A phenylalanine, flanked by alanines and aspartates, sits on a helix of phage baseplate assembly protein W from Plesiomonas shigelloides. That mix of greasy and acidic surface is the site for the antibody Fv followed here.

The target sequence is: MFGMDARTGRTLRGFEQLASRLQQLFTTRQGSRYRRRAFGCHVPDYLGRNVSPDVALLIKADMFDAMADPANGITDFSPKRIELKPADAGFFVSIFGHYEGEYVEVKVHV

The starting antibody is: VH: QVQLVQSGAEVKKPGASVKVSCKAFGYTFTFYRIHWVRQAPGQGLEWVGWIHPQIGVTNYAQKFQGRVTMTRDTSISTAYMELSRLRSDDTAVYYCARGLGHSGSLDIWGQGTMVTVSS VL: DIQMTQSPSSVSASVGDRVTIACRASESIGGYLNWYQQRPGKAPQLLIYAARNLQSGVPSRFSGSGSGTDFTLTINSLQPEDFATYYCQQSYSDPLTFGGGTKLEIK

Backbone model:
């Protein structure tokens, strides 16, 4: 939907930066960055594995943990719901929540 | 200011069930897992399991699988642990604790709930 | 499951003493080791997380060290309030497991 709202151009740029930050977070193993060893999550540990419904719930729990961890710096987004879909490589992820007072969907590929 | 407040002591007969509550104050309840840890009189600490309040997903220690159910009500920031088919060796203080990260350190503990199982 | 072994199970010491408590994991847990203090009749309290980081509000006389399988809690210059039971706990994998505890008593 390209009604990507020109009237909220500042919000759109900030939203694209949020998406980039979440993309980076969920593709970075915790401890893998030399200068920011606390940054990251455990979601990449599931790459290459079959994602049963039970495993999907554990992945979502890890994603919520990562967004709440102060070391990861996600202070401008309040996540509420996550949907996962398996991809040929990794996962397609939709994170729903509040950004700047609006309910948004952030899409990432892990 | 950040605290977990648990329900009061319970006395039960073998075969009954108990449900302990854990109400969170001073932080965003849905951001952190709630762990349950028990301590039999004079004994050490034993992990029972956790619940992630945002989505309700749980993970239980194998010895409690099939007897424990962990739930939450996010509208009142409260977690619950229900243990069924009680035995005398379930007599313990049951603690809830806030977990940091996916398997985490337990940085805030409730005051504990004594559950006594006797015939 | 990862077994956590603490030693000693009890220790008697005087105010002002230095005490060292050991914790060993049955397999490597990296630095995912936490220490708790439990005073009689009270809930445990987090002292040290990730092997060596002091929790907010914990006196600097407490320190932690170690990685892999062998970990140590050190209490320098014991105070009257330090007489309690101490537990290590691994947070590397579920199920979370605790050491058997070390009771620190006044000599």

Every structure and effect described here comes from computational prediction, not from measurement. Residues are numbered sequentially along each chain, not by an antibody scheme.

In the starting model, the phenylalanine, F64, is met by heavy-chain H52, Q54 and I55 of CDR-H2. Heavy-chain W50 and V57 rest on target L58 and L57, while CDR-H1 reaches target D62, D65 and A68. Each step makes one or more replacements in the template, the best design so far, and is judged against it.

What happens when CDR-H3 takes heavy-chain L100D, G101N, H102R and S105A together? G101 grazes target D65 and H102 grazes target H42, while L100 and S105 have no consistent partner. The set is predicted to be neutral, and the template stays. N101 now lies against D65, and R102 forms a salt bridge with target D69, rests on target A38 and hydrogen-bonds to its backbone. Heavy-chain Q54, however, stops packing against target K80. Gains and losses may cancel, or the new contacts may be worth little.

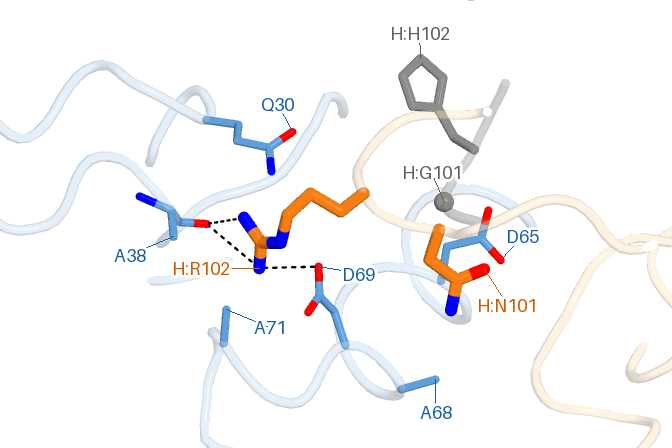
Heavy-chain H102R and G101N near target A38, D65 and D69, with the old binder laid onto the new pose, old side chains in gray, new ones in orange and target residues in blue. The close-ups each come from a single predicted structure, whose polar contacts are dashed; only those that persist from model to model count as bonds in the text.

What does light-chain S93L do in CDR-L3, where the serine has no regular contact with the target? It is predicted to impair binding and is dropped. The variant cannot be placed reliably on the target, and since the serine had no contact to lose, the cause is unclear.

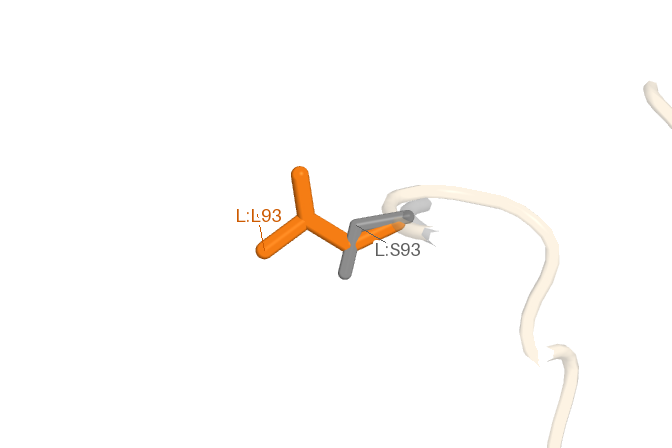
Light-chain S93L, with no target residue close enough to be drawn.

How does the antibody respond to heavy-chain Y32M, R33K, H52V and Q54E? In CDR-H1, Y32 brushes target A68 and R33 forms salt bridges with target D62 and D65. H52 lies against target A61 and F64 and hydrogen-bonds to D65, while Q54 touches F64 and K80 and hydrogen-bonds to the K80 backbone. The combination is predicted to be deleterious and is discarded. No dependable pose emerges, and no single replacement can be blamed, though valine cannot keep the histidine's hydrogen bond and glutamate brings negative charge toward an acidic helix.

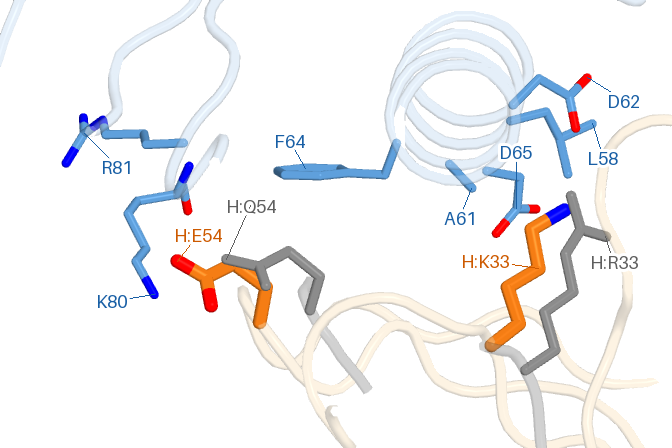
Heavy-chain Q54E and R33K beside target D62, F64, D65 and K80.

What about heavy-chain R33S alone, which replaces the arginine paired with target D62 and D65? This is predicted to impair binding, so R33 stays. The model finds no convincing placement for the variant. Serine is short and uncharged, and probably leaves the aspartates without a counter-charge.

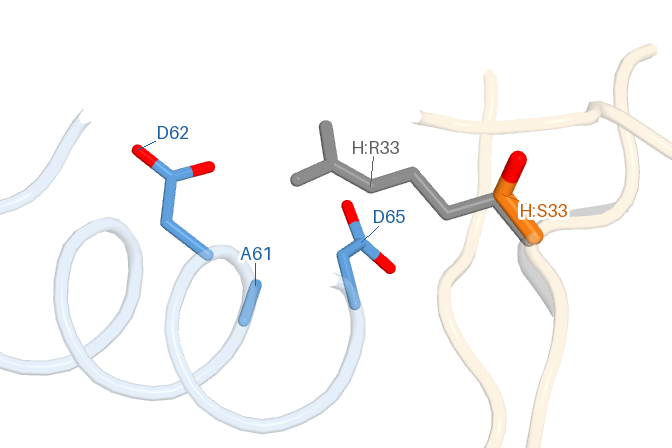
Heavy-chain R33S laid onto the earlier design's pose, near target A61, D62 and D65.

How does heavy-chain F31N fare, at a CDR-H1 position where the ring leans on target A68? It is predicted to improve binding, and N31 joins the template. The asparagine leans on the same alanine, so the contacts do not explain the gain. A smaller polar side chain may simply suit this spot better than a large ring with only an alanine to cover.

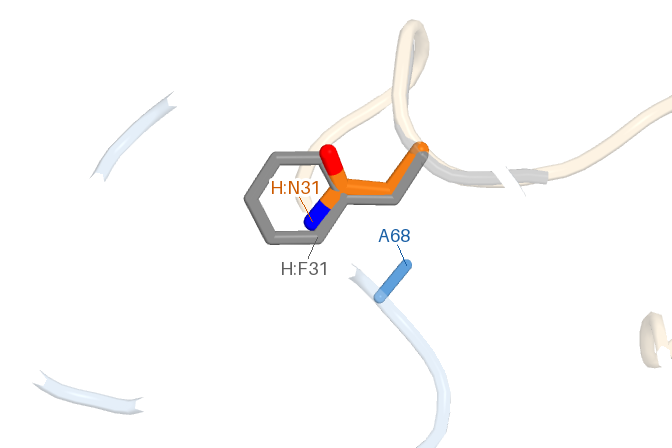
Heavy-chain F31N next to target A68.

What follows from light-chain Y32L, in place of a CDR-L1 tyrosine that rests against target H42? The replacement is predicted to be neutral, and the template keeps its tyrosine. Leucine only skims H42, which suggests that close packing here contributes little.

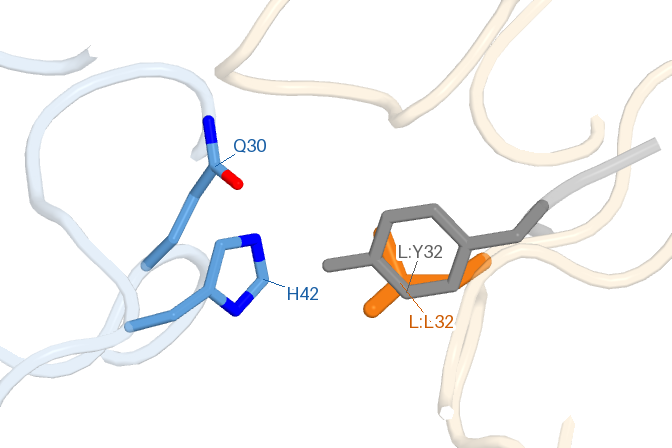
Light-chain Y32L with target Q30 and H42.

What is the effect of heavy-chain Q54N, given that the glutamine touches target F64 and hydrogen-bonds to the backbone of target K80? It is predicted to be strongly deleterious and is not kept. The complex no longer has a trustworthy pose. Asparagine carries the same amide on a side chain one carbon shorter, so reach is the likely problem: a backbone partner has little freedom to move toward it.

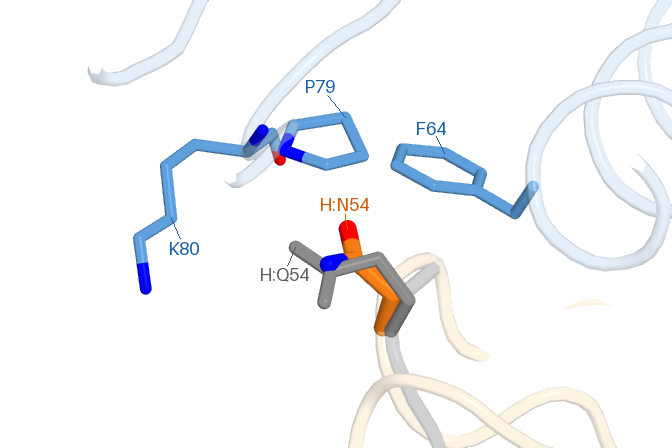
Heavy-chain Q54N near target F64, P79 and K80.

Where do heavy-chain N31L, R33K, H52Q and V57I lead? On the target, N31 touches A68, R33 pairs with D62 and D65, H52 meets A61, F64 and D65, and V57 touches L57. Together the replacements are predicted to impair binding severely, and the template is unchanged. There is no reliable structure to inspect. Lysine is a plausible suspect, since it keeps the charge but lacks arginine's broad, forked hydrogen-bonding group, but the other replacements could contribute too.

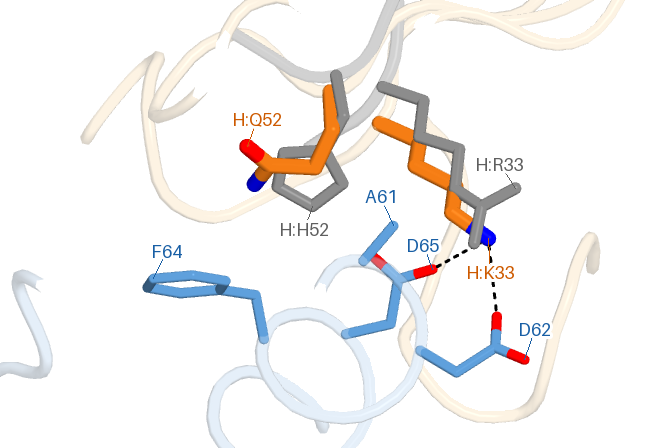
Heavy-chain R33K and H52Q with target A61, D62, F64 and D65.

What comes of heavy-chain S103R, at a CDR-H3 serine with no settled target partner? The change is predicted to be beneficial and is carried forward. The arginine lies against target H42 and forms a salt bridge with target D45. Its length and charge probably let it engage an acidic spot beyond the reach of serine.

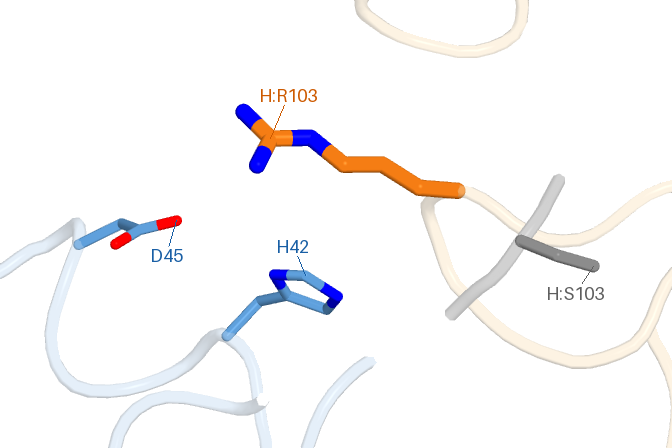
Heavy-chain S103R near target H42 and D45, with the old binder laid onto the new pose.

What if heavy-chain R33Y puts an aromatic ring where arginine meets target D62 and D65? This is predicted to be highly deleterious, so the arginine remains. The variant has no credible bound pose. Tyrosine offers bulk and a hydrogen-bond donor but no positive charge, which suggests that filling the space is not enough.

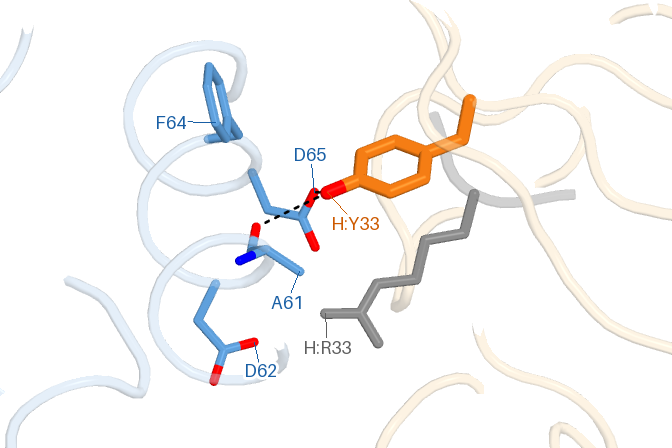
Heavy-chain R33Y beside target A61, D62, F64 and D65.

And heavy-chain R33N, which offers those same aspartates an amide? It is predicted to impair binding sharply and is set aside. Again the antibody cannot be positioned with confidence. Asparagine can donate hydrogen bonds, but it presumably lacks both the reach and the charge needed here.

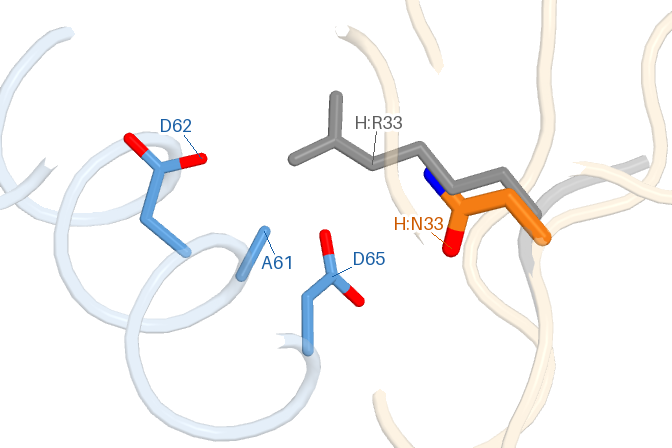
Heavy-chain R33N beside target A61, D62 and D65.

What happens with heavy-chain S105A plus light-chain G31N, S93L and P95I? None of the original residues, in CDR-H3, CDR-L1 and CDR-L3, holds a lasting contact with the target. The set is predicted to improve binding, and all four replacements enter the template.

The pose shifts. Light-chain L93 settles against target D45 and Y46, and its backbone hydrogen-bonds to Y46, while the other new residues stay out of regular contact. Heavy-chain N59 now reaches target L58, and light-chain D94 gains a hydrogen bond to Y46, although it also comes near the like-charged target D62. It is tempting to credit the leucine, but S93L alone is predicted to be deleterious in the starting design. Its value seems to depend on context, perhaps a loop reshaped by the loss of P95, or the replacements adopted earlier.

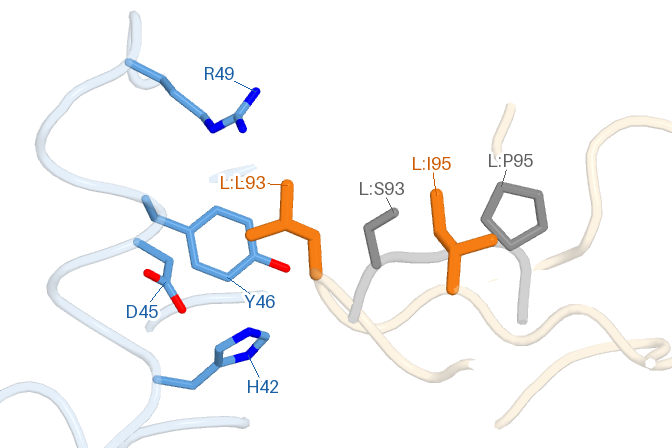
Light-chain S93L and P95I near target H42, D45, Y46 and R49, with the old binder laid onto the new pose.

How do heavy-chain R33H, H52Y, G101N and H102N play out? R33 and H52 still hold the target helix around D65, which G101 just brushes, and H102 now touches target Q30 and D69, with a hydrogen bond to Q30. The group is predicted to be severely deleterious and is rejected. No clear pose is available to separate the causes. Histidine is shorter than arginine and mostly uncharged at neutral pH, so it probably loses the salt bridges, and tyrosine may crowd position 52.

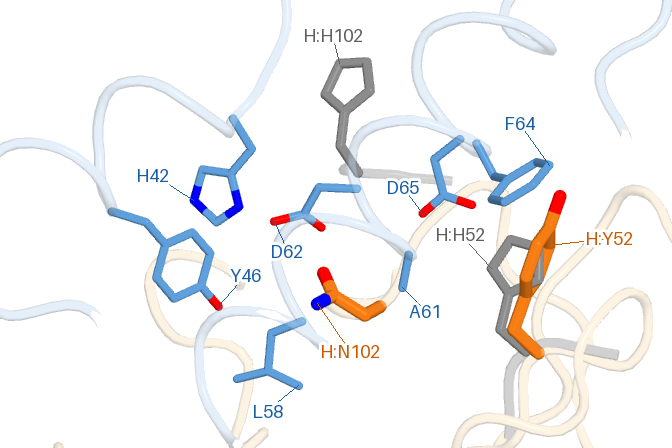
Heavy-chain H102N and H52Y laid onto the earlier design's pose, with target H42, A61, D62, F64 and D65.

What do heavy-chain H52Q, Q54I and H102S do alongside light-chain L93A? Their target partners beforehand are A61, F64 and D65 for H52, F64 and the K80 backbone for Q54, Q30 and D69 for H102, and D45 and Y46 for L93. The result is predicted to impair binding, and the template stands.

In a shifted pose, Q52 keeps A61 and the D65 hydrogen bond but loses F64, and I54 keeps F64 but cannot bond to K80. S102 trades its old partners for a hydrogen bond to target D62. A93 falls out of contact, light-chain D94 leaves both Y46 and D62, and heavy-chain I55 loses A61. Heavy-chain R103 regains a salt bridge with D45 that is absent in the template, but the scattered losses apparently outweigh the gains.

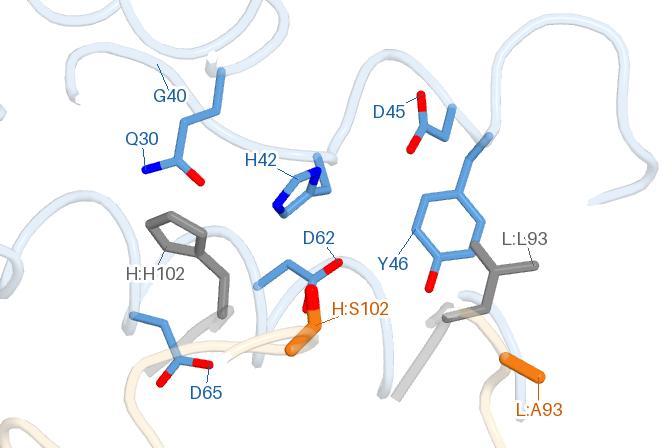
Heavy-chain H102S and light-chain L93A with target Q30, D45, Y46 and D62.

How does heavy-chain R33S behave in the present template, where the arginine still pairs with target D62 and D65? It is predicted to impair binding greatly and is not adopted. No believable pose remains, which suggests that the contacts gained elsewhere cannot stand in for this charge pairing.

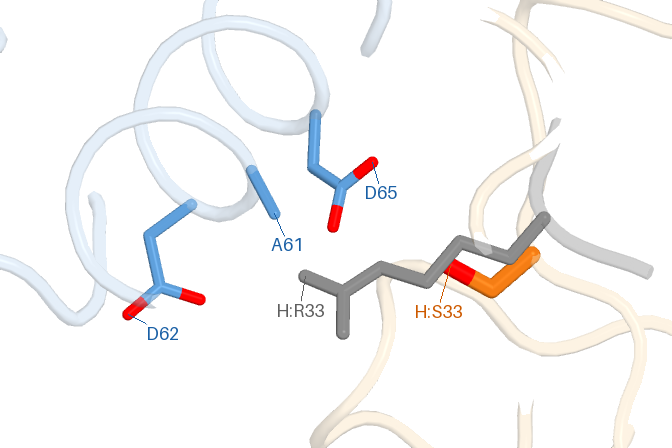
Heavy-chain R33S with target A61, D62 and D65.

What does heavy-chain R103K change, now that the arginine only grazes target Q30? It is predicted to be neutral, so R103 stays. Lysine lies against Q30 and forms a salt bridge with target D69. As with R102 earlier, a bridge to D69 comes with no clear gain, perhaps because pairing the charges barely repays the cost of taking them out of water.

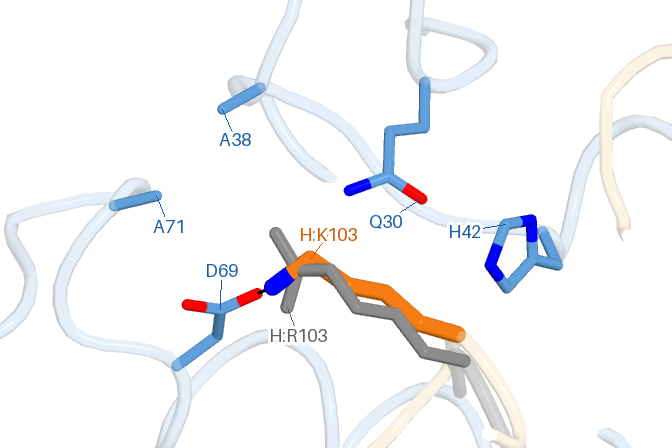
Heavy-chain R103K near target Q30, H42 and D69.

The best design overall carries heavy-chain F31N, S103R and S105A with light-chain G31N, S93L and P95I. It is predicted to bind far better than the starting antibody, though its modelled interface is only moderately confident.

Its sequence is: VH: QVQLVQSGAEVKKPGASVKVSCKAFGYTFTNYRIHWVRQAPGQGLEWVGWIHPQIGVTNYAQKFQGRVTMTRDTSISTAYMELSRLRSDDTAVYYCARGLGHRGALDIWGQGTMVTVSS VL: DIQMTQSPSSVSASVGDRVTIACRASESIGNYLNWYQQRPGKAPQLLIYAARNLQSGVPSRFSGSGSGTDFTLTINSLQPEDFATYYCQQSYLDILTFGGGTKLEIK

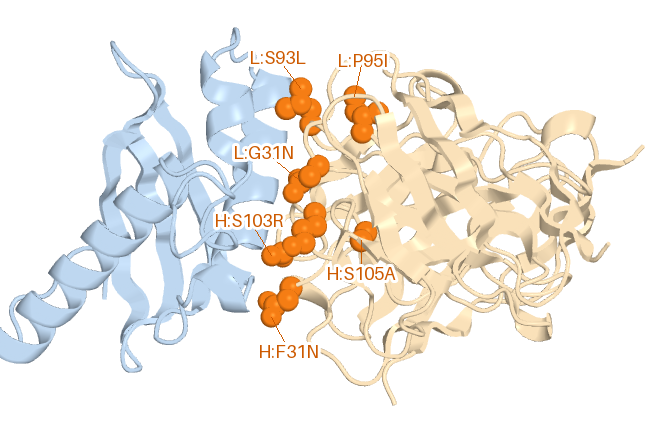
The whole final complex, with the target in pale blue, the binder in pale orange and side chains that differ from the start as orange spheres.

Above all, the predictions favor an arginine at heavy-chain 33, facing target D62 and D65. Serine, asparagine and tyrosine are each predicted to be deleterious there, while lysine and histidine appear only in unfavorable combinations. The predictions also favor a glutamine at heavy-chain 54, long enough to touch target F64 and bond to the K80 backbone. Histidine at heavy-chain 52 combines packing with a hydrogen bond to D65, although it is never replaced alone. Heavy-chain W50, I55 and V57 supply hydrophobic cover along the same helix and remain untested.

Around that core, the models prefer asparagine to phenylalanine at heavy-chain 31, and a long positive side chain, arginine or lysine, at heavy-chain 103. Leucine at light-chain 93 extends the interface to target D45 and Y46, but is favored only in the company of other replacements. The predictions argue against removing the charge at heavy-chain 33, shortening heavy-chain 54, changing several core contacts at once, or counting on a salt bridge to target D69 for a gain.